# Side-chain replacements in a minibinder against a fungal NAD(P)-binding protein

How can a small helical protein cover an oily surface that is interrupted by polar groups? That was the problem posed by this site on an NAD(P)-binding domain-containing protein from Leotiomyceta, where leucines, prolines and phenylalanines lay among exposed backbone and basic side chains.

Target sequence, possibly one domain of the protein: MSSIQKVALFGKGFLGSAVLEHLVNAGFTVTVFTRSRDSLQGIPAGVNVAEVDYSSVESLEIALRGHDAVVSTLAPLAIPFQKPAIDASILAGVRRFIPADFGALTVDPRAHELPNHGRVLDIQQYLREKASCGELEYTLFAVGPFLDNVLSKPFALNYESHTAVIYDDGNHPFSTTSVDTIGKAVAAALKNASATRNRVLRIHDAVLTQQKLLALARKYAAPGVVWMESRVDAEVELASAIERVTTGDLSPPALLAVIRAAVLGGKYKAEYKDVDNEFLGLGFLSDSELEKKFSNP

Starting minibinder, 79 residues: MTFTKKDMAEELLDALDEDQLKEIIAEFTGKKEIDEDTKKMAKKLLEMLKQMKDGEDEVDDDNKEEVNFFLFFYFFFQF

A model of the two together, with the target as the first chain:
């Protein structure tokens, strides 16, 4: 009996809420981990709660006893601080650890040149080392930027100002996945624990470009709204953005320029040519479904 | 279903403690150790996140860049 049944879920935020829903619907026994019970809302009947200190191996180990798997959906800023949770999972006898990664380029070796990527790679390396000696299994998910953010935040387009900074001709493809699809993928991966052991799973709802998004935004723009575009050379912009950050400009515009240029600029494997969607029982977002997100937002 | 600044603040407060904020701030300000300026900034940012979580959208003008700084960190680790 090596099936996964009891799952510790770290965090119930934007991604965590979607993962919780799909874990419960798939029949797992779930414990939501949190720093404070008072901050939690909307916990379904039958879902347990554990109050923990994520920096304390002792706190985590005690709460993790009897769990088969950990799924961490902690906020991206916390990704570099996962070693205590990994250590506690080993001590508690947890079988599978799914780290808070869920990134776009964290599995592309060339992305090591990006600021802060080294800390994410350190966590991945740590998990690989623990897996190589049989102490803990892992599964990593590469998902692209969250589709939810691509459609609402100033990333590929700026929906508030109706502007777009287009990298080259705006046809560099990138993979993107909604948090709902990520939740389905996590549940499916844990249901097929043997086949997903010590793997990187790449998924997406769609492959998009800035031009495809801009065409839809223009098609459904309110009367009188005119979308304005400007263009940048992707290679030049990426190099400039990295140099600004590495020479000390940590302002939000400088750091965001790195992220946008890295995902939208065409240099890295932002489009996954081979995905695990079929294996995980996931479909794709059709052009019709994507269009509806613009016509009836 | 709308992901708001309040939702981001709640998620960051659940994921990070003050000591982790100090480490992040020290690293990004180029410091070798956590000094008093770093501790003061971490406490201020923690208080600001708590205000955003409680639905108090009256982040004064002096703190708007710090809010944008944390929103960037939220996006930065997603690529």

All structures and binding changes described here were computed, and none was measured at the bench. Each variant was compared with the parent sequence, meaning the best design up to that point.

## E11R, D17S and Y74F

Once E11R, D17S and Y74F were made, the predicted interaction was severely undermined, and the replacements were discarded. Binder E11 had hydrogen-bonded to the backbone of target F14, binder D17 had formed a salt bridge with target R35, and binder Y74 had rested on target A75 and P76. The variant had no reliable modelled placement, and no single replacement could be blamed.

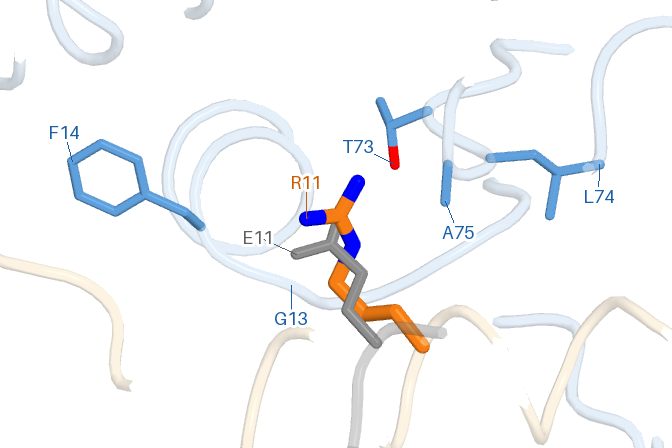
E11R near target G13, F14 and A75, with the old side chain in gray, the new one in orange and target residues in blue. The close-ups each come from a single predicted structure, whose polar contacts are dashed; a bond that most other predictions lack is treated as absent in the text.

## F69N

F69N was likely an improvement in predicted binding, and it entered the parent sequence. Both side chains touched target P252, so that contact did not explain the gain. Farther along the helix, binder F76 gained a backbone hydrogen bond to target N116 and packing against target L255. Removing the ring may have let the helix settle differently.

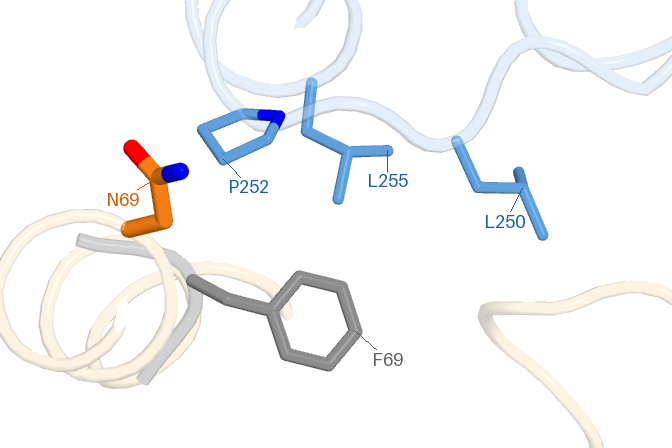
F69N beside target L250, P252 and L255.

## F72A, F76Y and F77Y

For F72A, F76Y and F77Y, the computed call was better, and all three were carried forward. The small binder A72 touched target L255 and L256, where the ring had touched P252 and L256. Binder Y76 added target V258 to its contacts, while binder Y77 kept target L77 and P80 but lost I79 and V120. Less bulk at 72 may have helped seat the neighboring rings, though no replacement was tested alone.

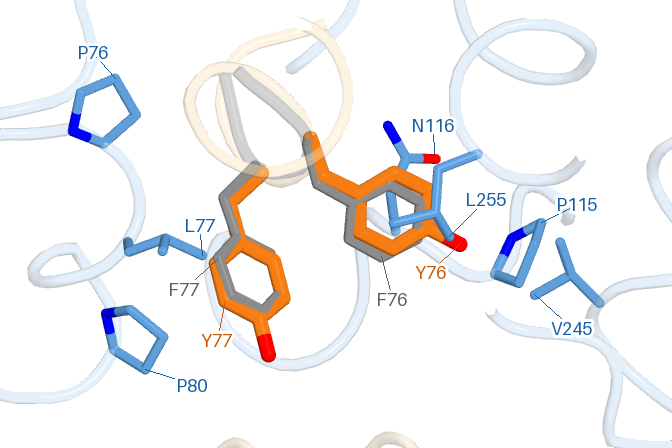
F77Y and F76Y among target P76, L77, P80, N116 and L255.

## Y74N

With Y74N in place, the modelled interaction was weakened, so tyrosine stayed. Its ring had lain against target A75 and P76, whereas asparagine touched target L77 and hydrogen-bonded to its backbone. The new bond apparently could not repay the loss of broad nonpolar packing.

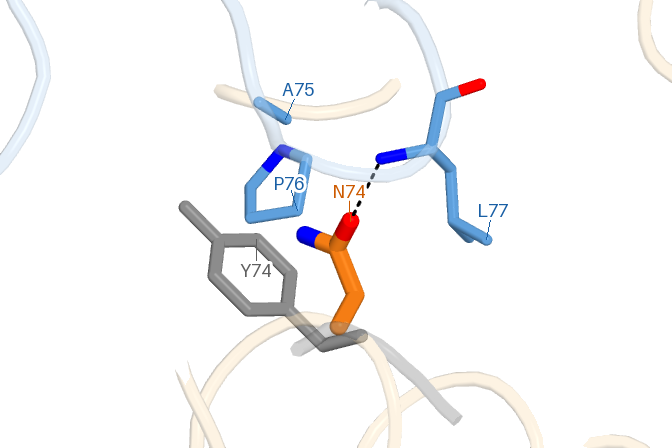
Y74N beside target A75, P76 and L77.

## D14E, E23K and N69R

D14E, E23K and N69R were likely a major setback for predicted binding and were dropped. Binder E14 preserved the hydrogen bonds to target T34 and R35. Binder K23 lost the glutamate's salt bridge with target R119, and binder R69 traded packing on target P252 for a hydrogen bond to the L250 backbone. Reversing a charge near an arginine was a plausible, unisolated cause.

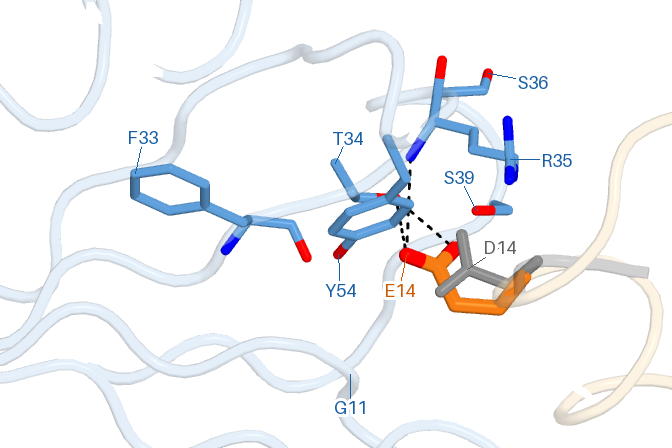
D14E near target T34, R35 and S36.

## Y77I

The predicted call on Y77I was worse, and the parent sequence stood. Tyrosine had touched target L77 and P80, while isoleucine touched target P76 and L77. Nonpolar character alone seemed insufficient here, perhaps because a short, branched side chain covered the surface less well than a flat ring.

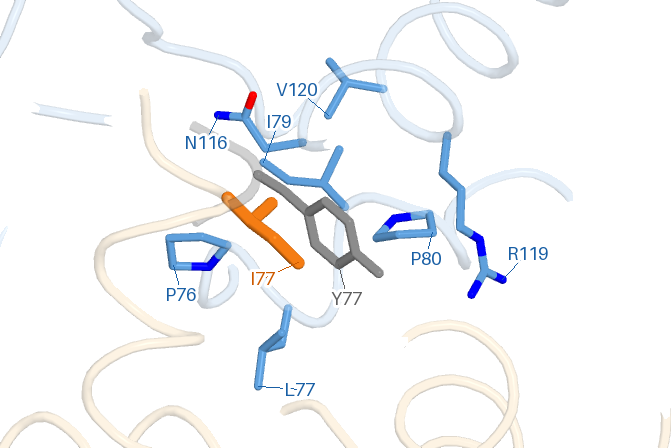
Y77I among target P76, L77 and P80.

## Y77R

Once Y77R was made, the computed interaction was badly undermined, and tyrosine was again retained. No dependable bound arrangement emerged. Arginine would have replaced the ring on target L77 and P80 with a flexible cation, probably a poor match for a nonpolar patch close to target R119.

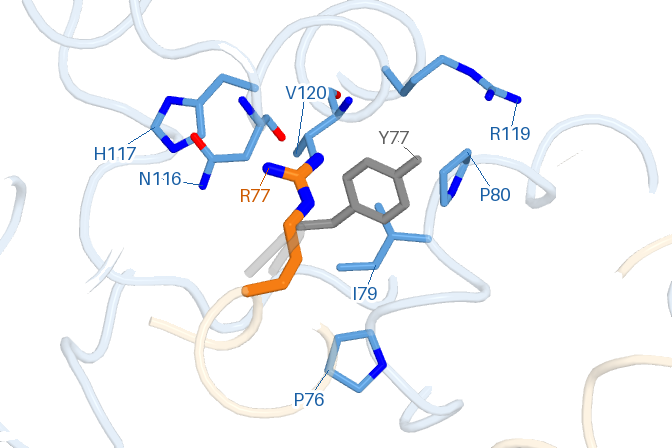
Y77R laid onto the parent's pose, near target P76, P80 and R119.

## N68D, N69D and Y76L

N68D, N69D and Y76L were likely a step backward in modelled binding and were not kept. Binder D68 lost the asparagine's contact with target P154, while binder D69 stayed on target P252. Binder L76 still met target N116 and L255 but no longer reached V258 or I259. Reduced packing, the added negative charge, or both could have been responsible.

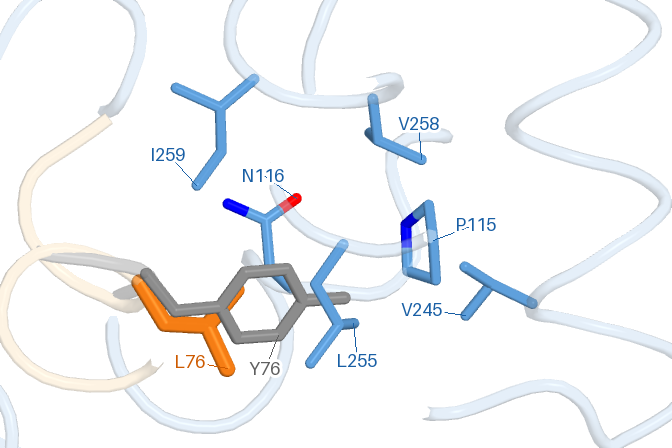
Y76L among target N116, L255, V258 and I259.

## Q20W, F28L and Y76W

For Q20W, F28L and Y76W, the computed call was far worse, leaving the parent sequence unchanged. Binder Q20 had touched target F81, binder F28 had touched target L250 and L255, and binder Y76 had fitted among target N116, L255, V258 and I259. The tryptophans may have been too bulky, but without a trustworthy model of the complex this remained conjecture.

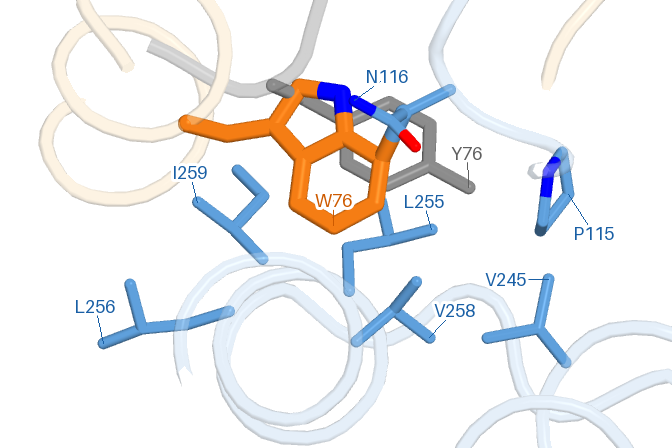
Y76W near target N116, L255, V258 and I259.

## F3M

After F3M, the predicted interaction was essentially preserved, and the replacement was not adopted. Methionine kept both the packing on target F14 and the backbone hydrogen bond to target K153. This binder loop position apparently did not require an aromatic ring.

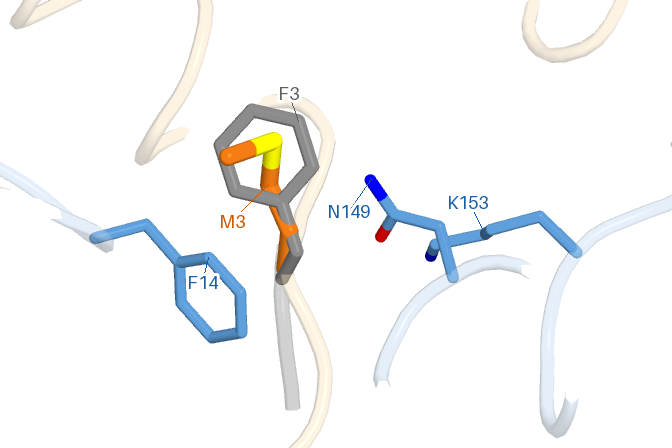
F3M beside target F14, N149 and K153.

## L12K

L12K was likely a severe setback for computed binding, so leucine remained. It had nestled against target A75 and L77, and the lysine variant could not be placed with confidence. Burying a charge against these nonpolar residues probably cost too much lost hydration.

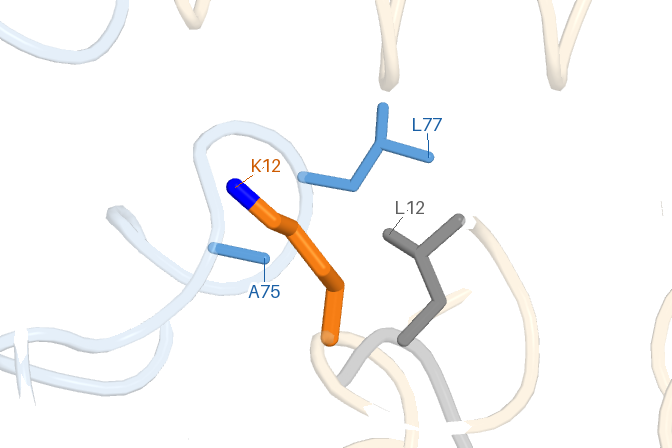
L12K beside target A75 and L77.

## D17N, K40G and F70L

The predicted call on D17N, K40G and F70L was better, and all three joined the parent sequence. Binder D17, by then without its salt bridge, had sat near the like charge of target D53. Neutral N17 only grazed target R35 and S55. The backbones of binder L13 and L16 gained hydrogen bonds to target R35, while that of binder D14 lost its own. Relief of repulsion was a reasonable inference, although binder positions 40 and 70, which made no lasting target contact before or after, could have contributed indirectly.

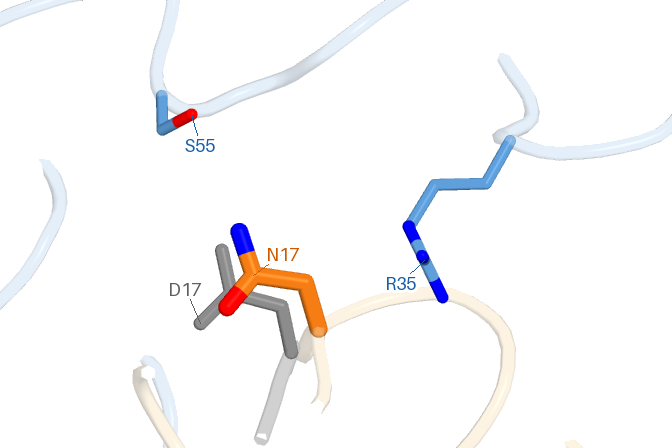
D17N beside target R35 and S55.

## E11T

Once E11T was made, the modelled interaction was sharply weakened, and glutamate was retained. It had touched target G13 and hydrogen-bonded to the backbone of target F14, whereas the variant found no convincing position on the target. A carboxylate with enough reach seemed to suit this backbone site, a reading also consistent with the earlier variant containing E11R.

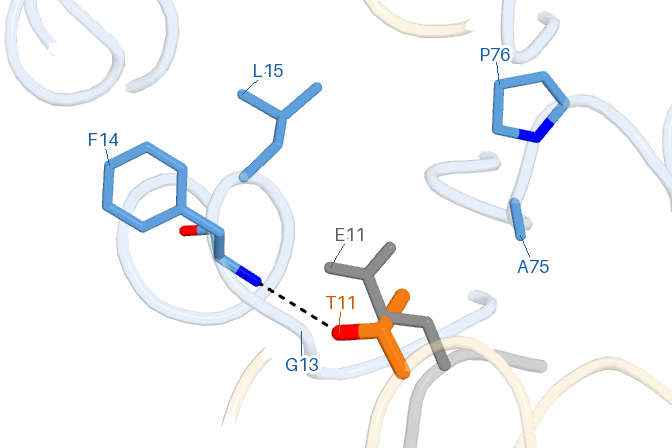
E11T near target G13, F14 and L15.

## Y77Q, Q78D and F79L

Y77Q, Q78D and F79L were likely a large setback for predicted binding and were rejected. Binder Q77 lost contact with target L77, and binder D78 only brushed its surroundings where glutamine had packed against target P76 and F146. Binder L79 kept target P145 and F155 but lost I259, V263 and the backbone hydrogen bond to H117. Thinner packing across the binder's C-terminus probably mattered, though the individual shares were unknown.

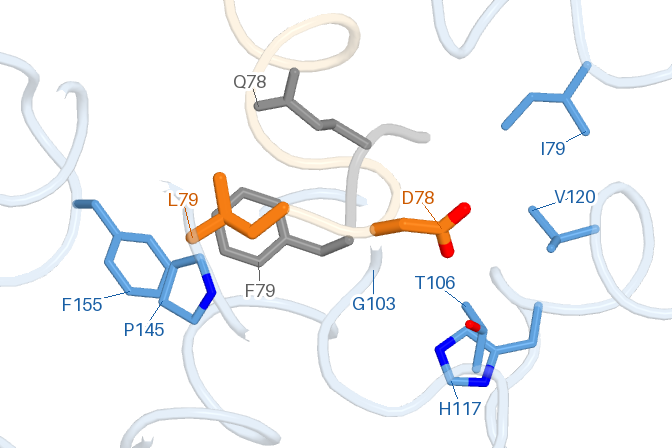
F79L and Q78D near target G103, H117, P145 and F155.

## What the predictions favored

The best design carried D17N, K40G, F69N, F70L, F72A, F76Y and F77Y. It was predicted to bind far better than the starting minibinder, with a confidently modelled interface.

Final sequence: MTFTKKDMAEELLDALNEDQLKEIIAEFTGKKEIDEDTKGMAKKLLEMLKQMKDGEDEVDDDNKEEVNNLLAFYFYYQF

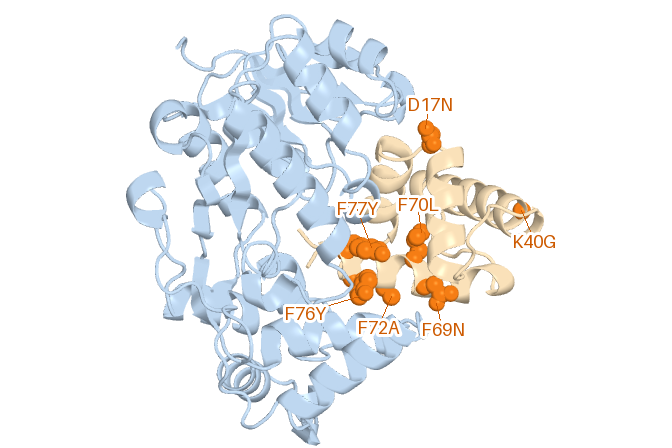
The final complex, with the target in pale blue, the binder in pale orange and side chains that differ from the start as orange spheres.

Along the binder's first helix, the predictions favored glutamate at 11 against the target's G13 and F14 backbone, and nonpolar leucine at 12 against target L77. Binder residues 13, 14 and 16 hydrogen-bonded to target R35, with neutral asparagine at 17 alongside. Binder L16 and I24 covered target L77 and F81, binder E27 paired with target R119, and binder position 3 accepted phenylalanine or methionine.

Along the last helix, the predictions favored small asparagine at binder position 69 near target P252, and tyrosines at 74 and 77 over the target's A75 to L77 stretch. Binder A72, Y76, Q78 and F79 completed this face, although they were only tested in combinations.

The changes to avoid, by these predictions, were positive charge at binder positions 12 or 77, threonine at 11, and the smaller side chains tried in place of the rings at 74 and 77.